# An antibody Fv against a helical face of a PadR regulator

An arginine stands in the middle of this site, on a helix between a glutamate and a valine. Its side chain offers a binder both a hydrocarbon stem to pack against and a charged tip that donates hydrogen bonds. The target is an archaeal protein, the transcription regulator PadR N-terminal domain-containing protein.

Target sequence: MVAEHPLANGISVRAFRTGFLKLAILQLVGARPMHGYAIMKEIERLTTSGWRPSPGSIYPTLQELVDSGLLSSRPEGRKQVYEITPLGERVLADALEHTRRGIVSLQKLLDYRPE

Starting Fv: VH: EVQLVESGGGLVQPGGSLRLSCAASGFTFSSYIMNWVRQAPGKGLEWVGEITILARRYTTHYAESVKGRFTISRDDSKNSLYLQMNSLKTEDTAVYYCARFSVFGDSWDDDDEDYSPWGQGTTVTVSS VL: DIVMTQTPLSLSVTPGQPASISCKSSQSLSLKNVNFPLNWVLQKPGQSPQRLIYEISKRDSGVPDRFSGSGSGTDFTLKISRVEAEDVGVYYCMQMRNSYTFGQGTKLEIK

Predicted structure:
Amino acid sequence: MVAEHPLANGISVRAFRTGFLKLAILQLVGARPMHGYAIMKEIERLTTSGWRPSPGSIYPTLQELVDSGLLSSRPEGRKQVYEITPLGERVLADALEHTRRGIVSLQKLLDYRPE
Amino acid sequence: EVQLVESGGGLVQPGGSLRLSCAASGFTFSSYIMNWVRQAPGKGLEWVGEITILARRYTTHYAESVKGRFTISRDDSKNSLYLQMNSLKTEDTAVYYCARFSVFGDSWDDDDEDYSPWGQGTTVTVSS
Amino acid sequence: DIVMTQTPLSLSVTPGQPASISCKSSQSLSLKNVNFPLNWVLQKPGQSPQRLIYEISKRDSGVPDRFSGSGSGTDFTLKISRVEAEDVGVYYCMQMRNSYTFGQGTKLEIK
């Protein structure tokens, strides 16, 4: 997802943020179980602009990842704790390598010069 | 070109131990979950276990048939995967494959020829 | 543990005729918005296994279009529209939803 480069021709910053959000959630929750609020705060810390996903974007995304079998959730008081599943670990590992290759390709594109 | 090459198979008596190795090349080994799969003579494929990556603290998971007897490890600096087999039984007789199971079939460059590579296998025979 | 059951276990086919292999899981493999829990693997005589189909129906690079995968839920099918001599081997379905489990294998032979 991070590997896609949005263009003005109908590619939006929102599409980029959606792909980044899923990857970021998997990466963060993959390191340790986390509440949704902690995930929002950590994403804010990691972005250079200080972008903090809204509850209206993060909780539907978390539910999608649970429904897809990539995360599990359990209640802890009034909050949900999210944890990566074994399937989620496999998806994350592949997505990280896929993204790393995409970054290399995008860098080549940014460096393109006419010959 | 992606390659996985197993070694260390041989003949061993029941109750014995054996250590298998798998040498990887042609891909960033440290980025992938790795698996062992075995095939008893004349039988189908059986998953043995997996080992995750450093970011997941090299956690392992095993098939029930080998839990407590087999240990998977890896050395990312040597691009190597290992299977330590202890308390071997005659039903452990098999060809052992190392494999990388990819979730996706495509990448940015679809010239990645093998997203789910398997080695050629190494034979373990457990008999008296 | 999701058990994968293949039928038939052996299949003898005249070249040029179609072949069909069924794979049934003990639990639904359906996940919302994802198809990747089911692959097909081929082991040709004397060779290591290799992936043939991923995400239920997508062919790996170099796999001829006479191979097709389909299915959902608990029922999955691999079809070969016209069997050729090089198609001999053992075909396995493999689920990836929970751990990894293989079907028993279907041996395809030329009659």

All structures and outcomes here are computed predictions, untested by experiment. Binder residues carry the prefix VH or VL, while those without one, such as the central Arg90, belong to the target. Numbering is sequential along each chain. Each round modifies the template, meaning the best design so far.

## The VH loops and CDR-L1

Round 1 makes the replacement VH Trp108Tyr in CDR-H3. The starting Fv has no reliable pose, so the tryptophan's partners are unknown. The smaller ring is inferior by the score, and the pose stays uncertain.

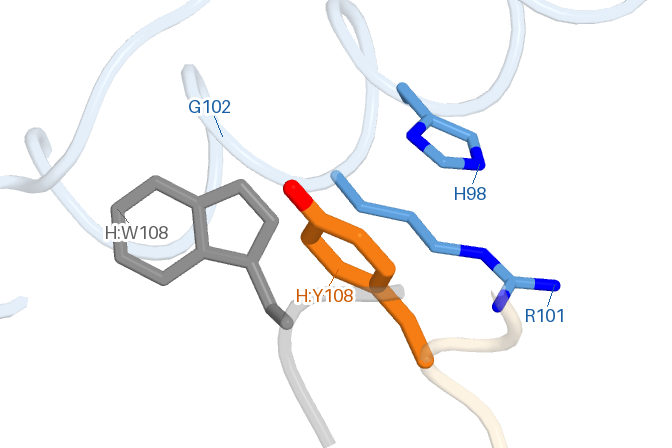
VH Trp108Tyr is shown with the old side chain gray, the new one orange, and target His98, Arg101 and Gly102 blue. Each close-up shows one of several predicted models, with close polar atoms joined by dashes; the text follows the consensus of the predictions, so the two can differ.

Round 2 tries VL Asn33Arg in CDR-L1, where the asparagine likewise has no assignable contacts. The long cationic side chain is computed to be unfavorable, with no dependable structure to show why.

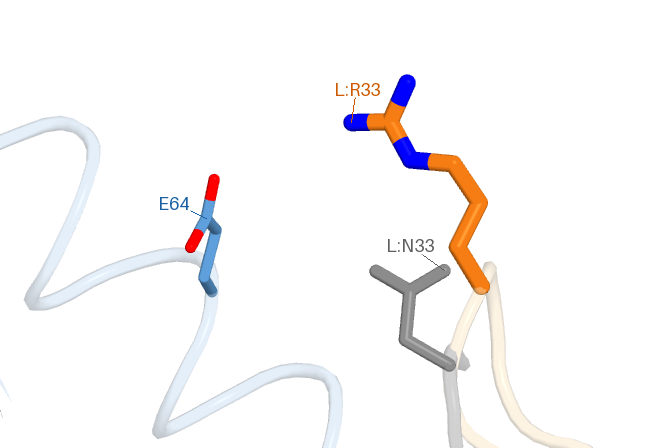
VL Asn33Arg appears with target Glu64.

Round 3, VH Asp109Gly, removes a CDR-H3 carboxylate whose partners are unknown. This is expected to hurt. Glycine may loosen the loop, but the pose is too doubtful to confirm that.

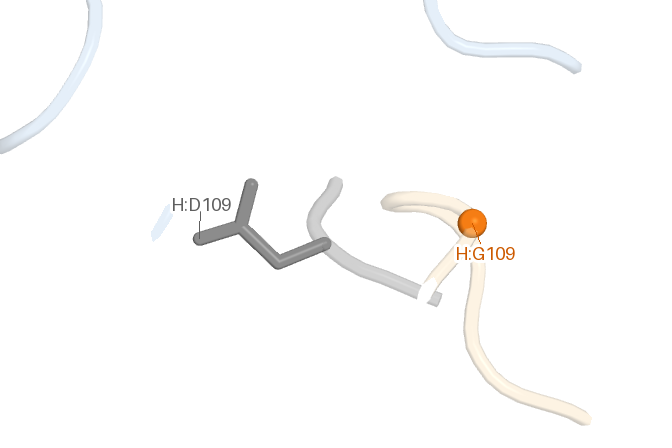
VH Asp109Gly has no target residue near enough to draw.

Round 4 adds a charge to the same loop through VH Ser107Asp, again without known contacts. The variant is predicted to bind more weakly and finds no settled position.

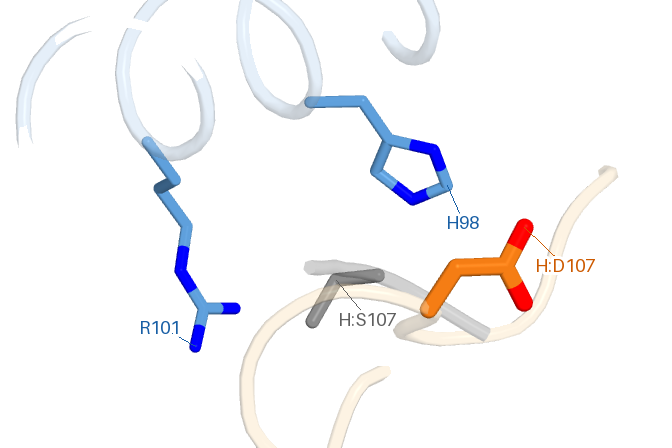
VH Ser107Asp appears with target His98 and Arg101.

Round 5 tests VH Ser31Tyr in CDR-H1, enlarging a serine that cannot yet be placed against the target. The result is inferior by the score, for no visible reason, and the starting Fv remains the template.

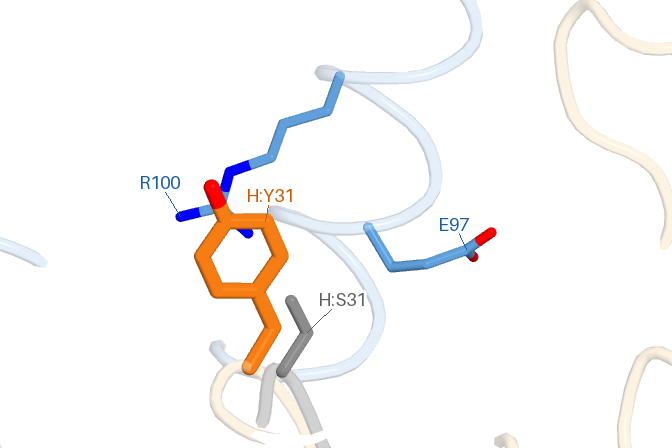
VH Ser31Tyr is drawn with target Glu97 and Arg100.

Round 6 tests VH Arg56Leu in CDR-H2, where the arginine's partners are also undefined. The modelled interface improves greatly, and this variant becomes the template. The Fv now docks reliably, with the leucine against Gly30, Glu89 and Leu92. Glycine leaves room for a close approach, while Leu92 and the stem of Glu89 offer nonpolar surface. A compact hydrophobic side chain probably suits this patch better than a long charged one, despite the nearby acid.

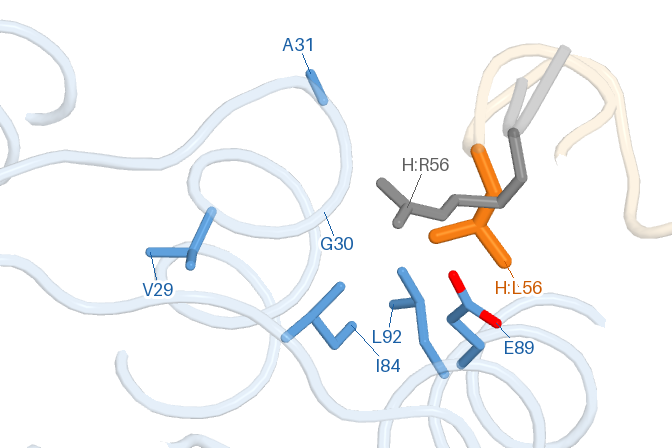
VH Arg56Leu is shown with target residues including Gly30, Ile84, Glu89 and Leu92.

## The loops along the central helix and around Ser68

Round 7 combines VH Ser31Gln + VH Ser107Thr + VL Asn33Tyr + VL Glu55Asp. In the template, VH Ser31 hydrogen-bonds to Glu97, VL Asn33 grazes Glu64 and Ser68, and the other two lack lasting contacts. The combination is computed to be strongly unfavorable.

VH Gln31 rests on Arg100 instead of bonding to Glu97, which now bonds to VH Tyr32. VL Tyr33 lies against Glu64 and Asp67, VH Thr107 brushes His98, and VL Asp55 stays unengaged. Elsewhere, VH Phe104 stops packing against Asp94, and VL Met96 loses its backbone hydrogen bond to Arg90. These central losses may outweigh the gains at the edges, though no single replacement can be blamed.

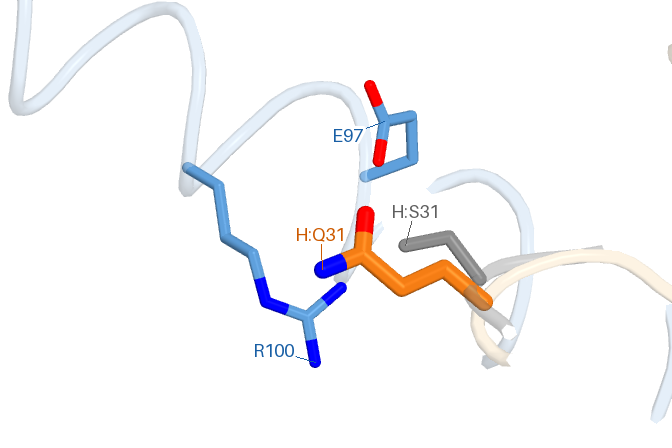
VH Ser31Gln appears with target Glu97 and Arg100.

Round 8 makes VH Asp109Leu, replacing an aspartate with no steady partner. Predicted binding is essentially unchanged, and the template stays. The leucine only skims Arg101, apparently too lightly to matter.

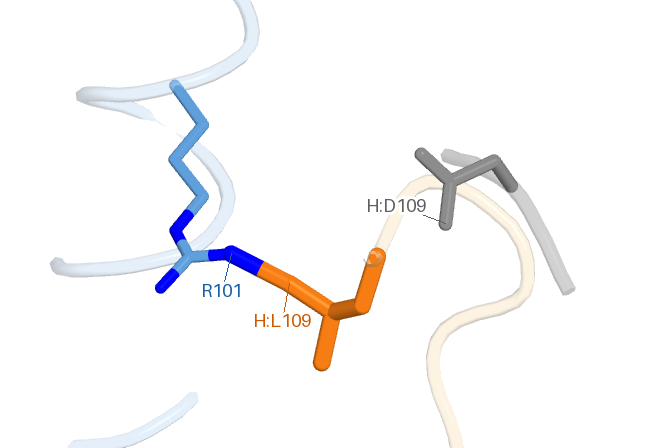
VH Asp109Leu is drawn with target Arg101.

Round 9 brings VH Leu56Arg + VH Ser102Thr + VH Tyr115Leu + VL Lys32Pro. Beforehand, VH Leu56 covers Gly30, Glu89 and Leu92, VH Ser102 just reaches Asp94, and VH Tyr115 has no stable contact. VL Lys32 leans on Asp67 and makes a backbone hydrogen bond to Ser68. The modelled interface deteriorates sharply, and the pose becomes unreliable. Undoing round 6 is a plausible cause, but proline, which restricts the backbone and lacks an amide hydrogen, could also disturb CDR-L1.

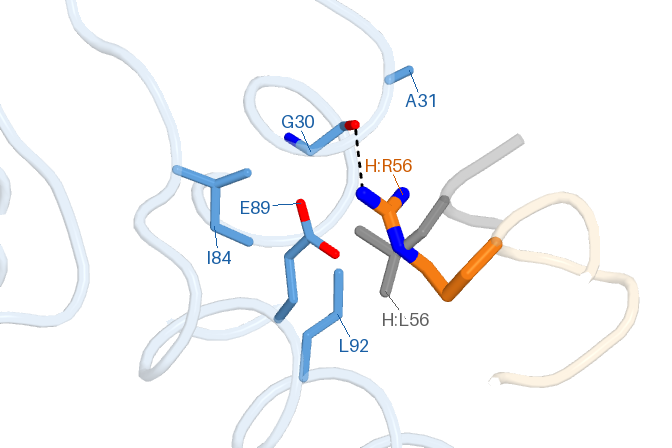
VH Leu56Arg appears with target Gly30, Ala31, Ile84, Glu89 and Leu92.

Round 10 tries VL Arg97Gln in CDR-L3, where the arginine lightly touches Leu87 and Arg90. The variant is level with the template by the score and is not kept. Glutamine retains both faint contacts. A backbone bond to Arg90 shifts from VL Ser99 to VL Asn98, VH Ser31 and VH Leu56 gain packing against Glu97 and Ile84 respectively, and VH Phe104 leaves Val91. These exchanges seem to cancel.

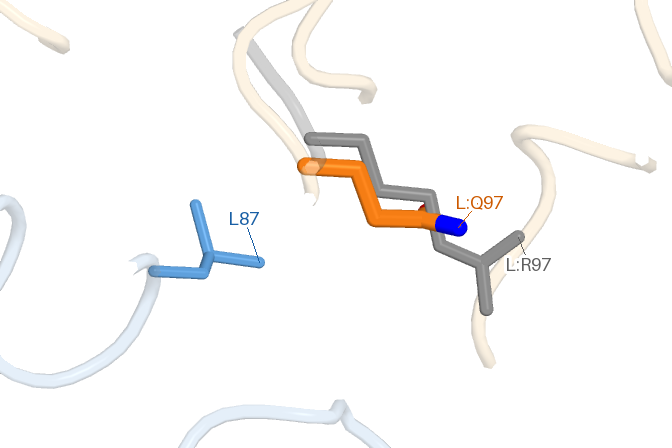
VL Arg97Gln is shown with target Leu87.

Round 11 tests VH Trp108Phe. The tryptophan hydrogen-bonds to the backbone of His98 and lies against Gly102. The replacement is computed to be neutral, leaving the template in place. Phenylalanine keeps the Gly102 contact but cannot form the bond, which suggests that the bond contributes little.

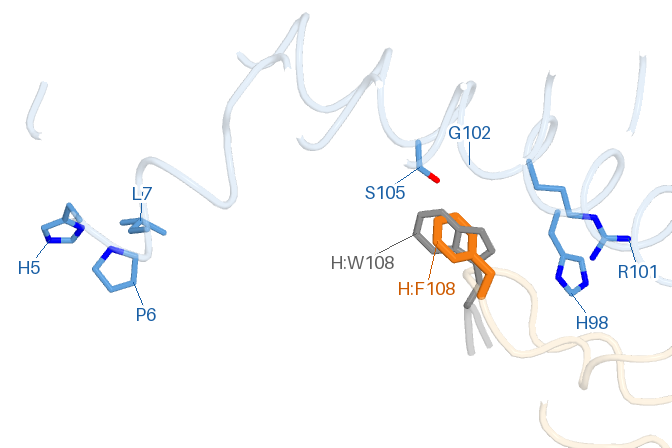
VH Trp108Phe appears with target residues including Pro6, His98, Gly102 and Ser105.

Round 12 joins VH Phe104Thr + VH Trp108Asn + VL Leu31Tyr + VL Lys32Arg. VH Phe104 contacts Val91, Asp94 and His98, with a backbone bond to Asp94, while VH Trp108 meets His98 and Gly102. VL Leu31 covers Ser68 and Gly69, and VL Lys32 engages Asp67 and Ser68. This variant is predicted to bind far more weakly, and no trustworthy pose remains. Losing two aromatic side chains plausibly strips away too much packing, although the VL replacements may share the blame.

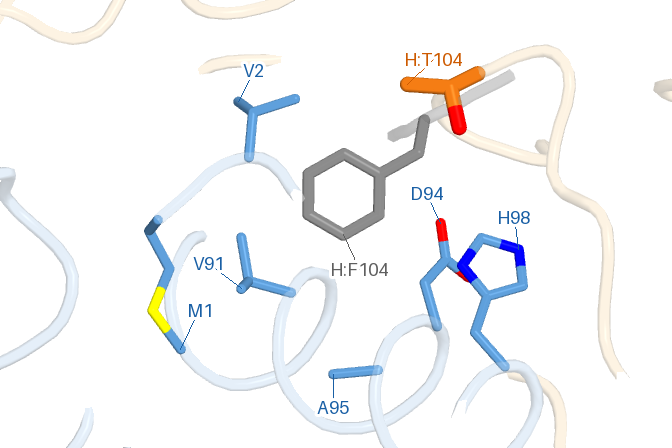
VH Phe104Thr, overlaid on the template's pose, appears with target residues including Val91, Asp94 and His98.

## CDR-L3 and the VH loops, from Arg90 to Gly102

Round 13 combines VH Asp106Asn + VH Asp109Leu + VL Asn98Gly + VL Tyr100Ile. VH Asp106 forms a salt bridge with Arg101, and VH Asp109 has no regular partner. VL Asn98 grazes Arg90, which VL Tyr100 both packs against and hydrogen-bonds to. The variant is predicted to bind more tightly, and all four replacements enter the template.

VL Gly98 now makes a backbone bond to Arg90 as VL Ser99 gives one up, and VL Ile100 preserves the packing without the tyrosine's bond. VH Asn106 loses the salt bridge, while VH Leu109 settles on Gly102. VH Ser31 gains packing against Glu97, as does VH Ile33 against Glu89. Smaller side chains may let CDR-L3 fit around Arg90 more comfortably, but the credit belongs to the set. Its only member tested alone, VH Asp109Leu, is neutral in round 8.

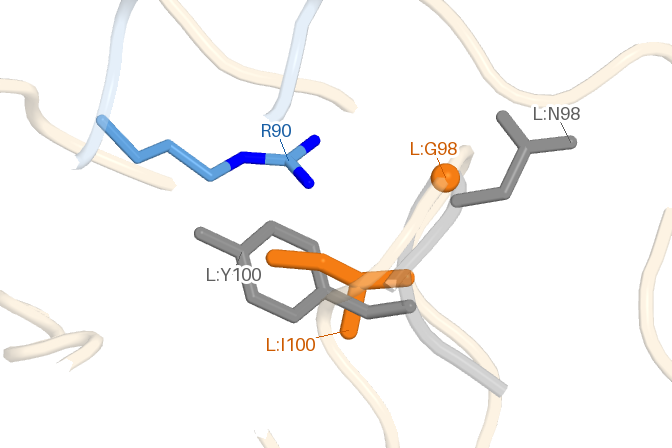
VL Tyr100Ile and VL Asn98Gly are drawn with target Arg90.

Round 14 makes VL Arg97Thr, where the arginine still brushes Leu87 and Arg90. The replacement is expected neither to help nor to hurt and is not adopted. Threonine makes the same marginal contacts, as glutamine does, so this side chain probably bears little load.

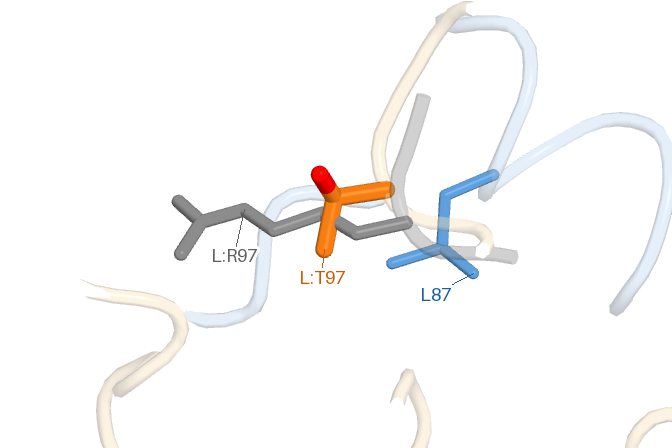
VL Arg97Thr appears with target Leu87.

Round 15 brings VH Ile33Trp + VH Leu56Gln + VH Ser102Asn + VH Asn106Leu. VH Ile33 sits against Glu89, Arg90 and Ala93, and VH Leu56 against Gly30, Glu89 and Leu92. VH Ser102 skims Asp94, while VH Asn106 has no lasting contact. By the score this set is far inferior, and its pose is uncertain. Tryptophan may crowd the helix, and glutamine may be too polar for the leucine's patch, but neither effect is isolated.

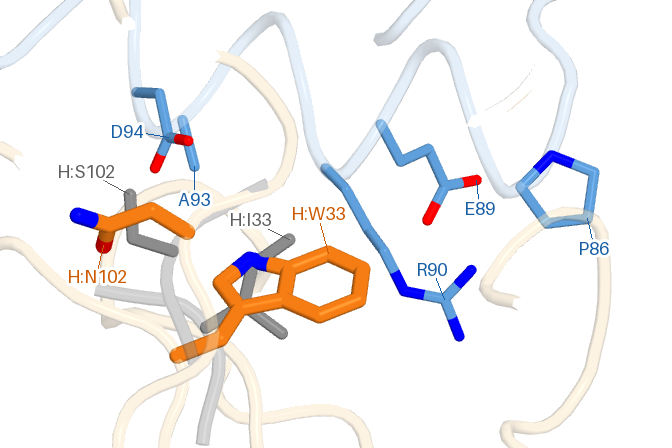
VH Ile33Trp and VH Ser102Asn appear with target Pro86, Glu89, Arg90, Ala93 and Asp94.

Round 16 tries VH Asp110Glu, lengthening an acid that has no steady hold on the target. Predicted binding stays about the same, and the template is retained. The glutamate is equally unengaged, which likely explains the indifference.

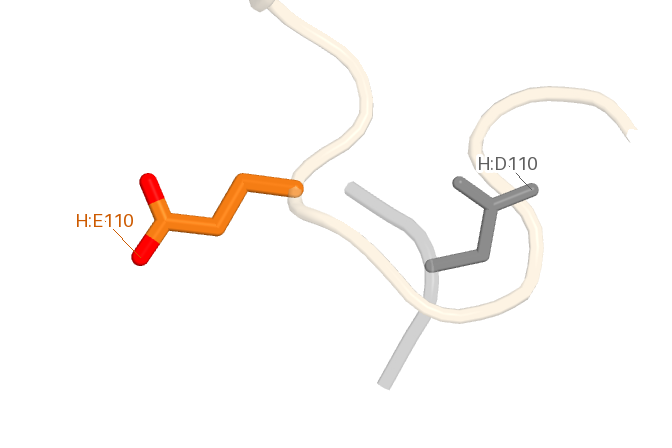
VH Asp110Glu has no target residue close enough to show.

## The whole interface

The best design is the template from round 13, far superior to the start by the score and confidently posed. It carries VH Arg56Leu + VH Asp106Asn + VH Asp109Leu + VL Asn98Gly + VL Tyr100Ile.

Final Fv: VH: EVQLVESGGGLVQPGGSLRLSCAASGFTFSSYIMNWVRQAPGKGLEWVGEITILALRYTTHYAESVKGRFTISRDDSKNSLYLQMNSLKTEDTAVYYCARFSVFGNSWLDDDEDYSPWGQGTTVTVSS VL: DIVMTQTPLSLSVTPGQPASISCKSSQSLSLKNVNFPLNWVLQKPGQSPQRLIYEISKRDSGVPDRFSGSGSGTDFTLKISRVEAEDVGVYYCMQMRGSITFGQGTKLEIK

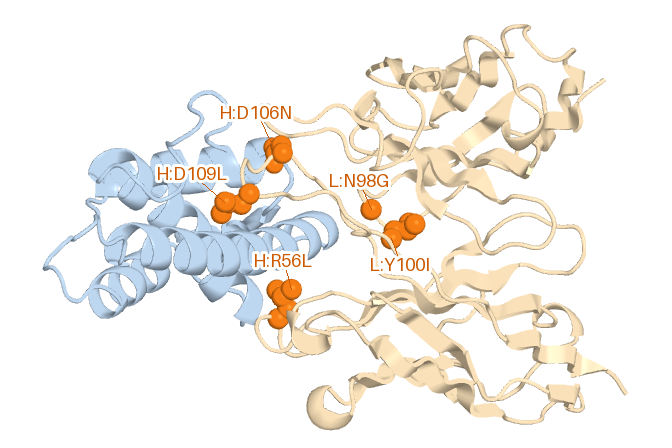
The final complex shows the target pale blue, the binder pale orange, and side chains that differ from the start as orange spheres.

The predictions most clearly favor a compact hydrophobic side chain, leucine, at VH 56 against Gly30, Glu89 and Leu92. They also favor a design that surrounds Arg90, with a salt bridge from VH Glu50, backbone bonds from VL Met96 and VL Gly98, and aliphatic packing from VH Ile33, VH Val103 and VL Ile100.

Along the helix, the favored model places hydroxyl-bearing residues by the charges, VH Ser31 at Glu97 and VH Tyr32 and VH Tyr115 at Arg101. Nonpolar VH Phe104 and VH Leu109 cover Val91 and Gly102, while VL Leu31 and VL Lys32 hold the edge around Ser68. Most of these roles are inferred from contacts rather than tested singly.

VL 97 tolerates glutamine or threonine, VH 110 glutamate, and VH 108 phenylalanine, although tyrosine there is unfavorable in the starting Fv. The predictions argue against arginine at VH 56. Less certainly, because the evidence comes from combined replacements, they discourage glutamine at VH 56, extra bulk at VH 33, proline at VL 32, and small polar residues in place of the CDR-H3 aromatics at VH 104 and VH 108.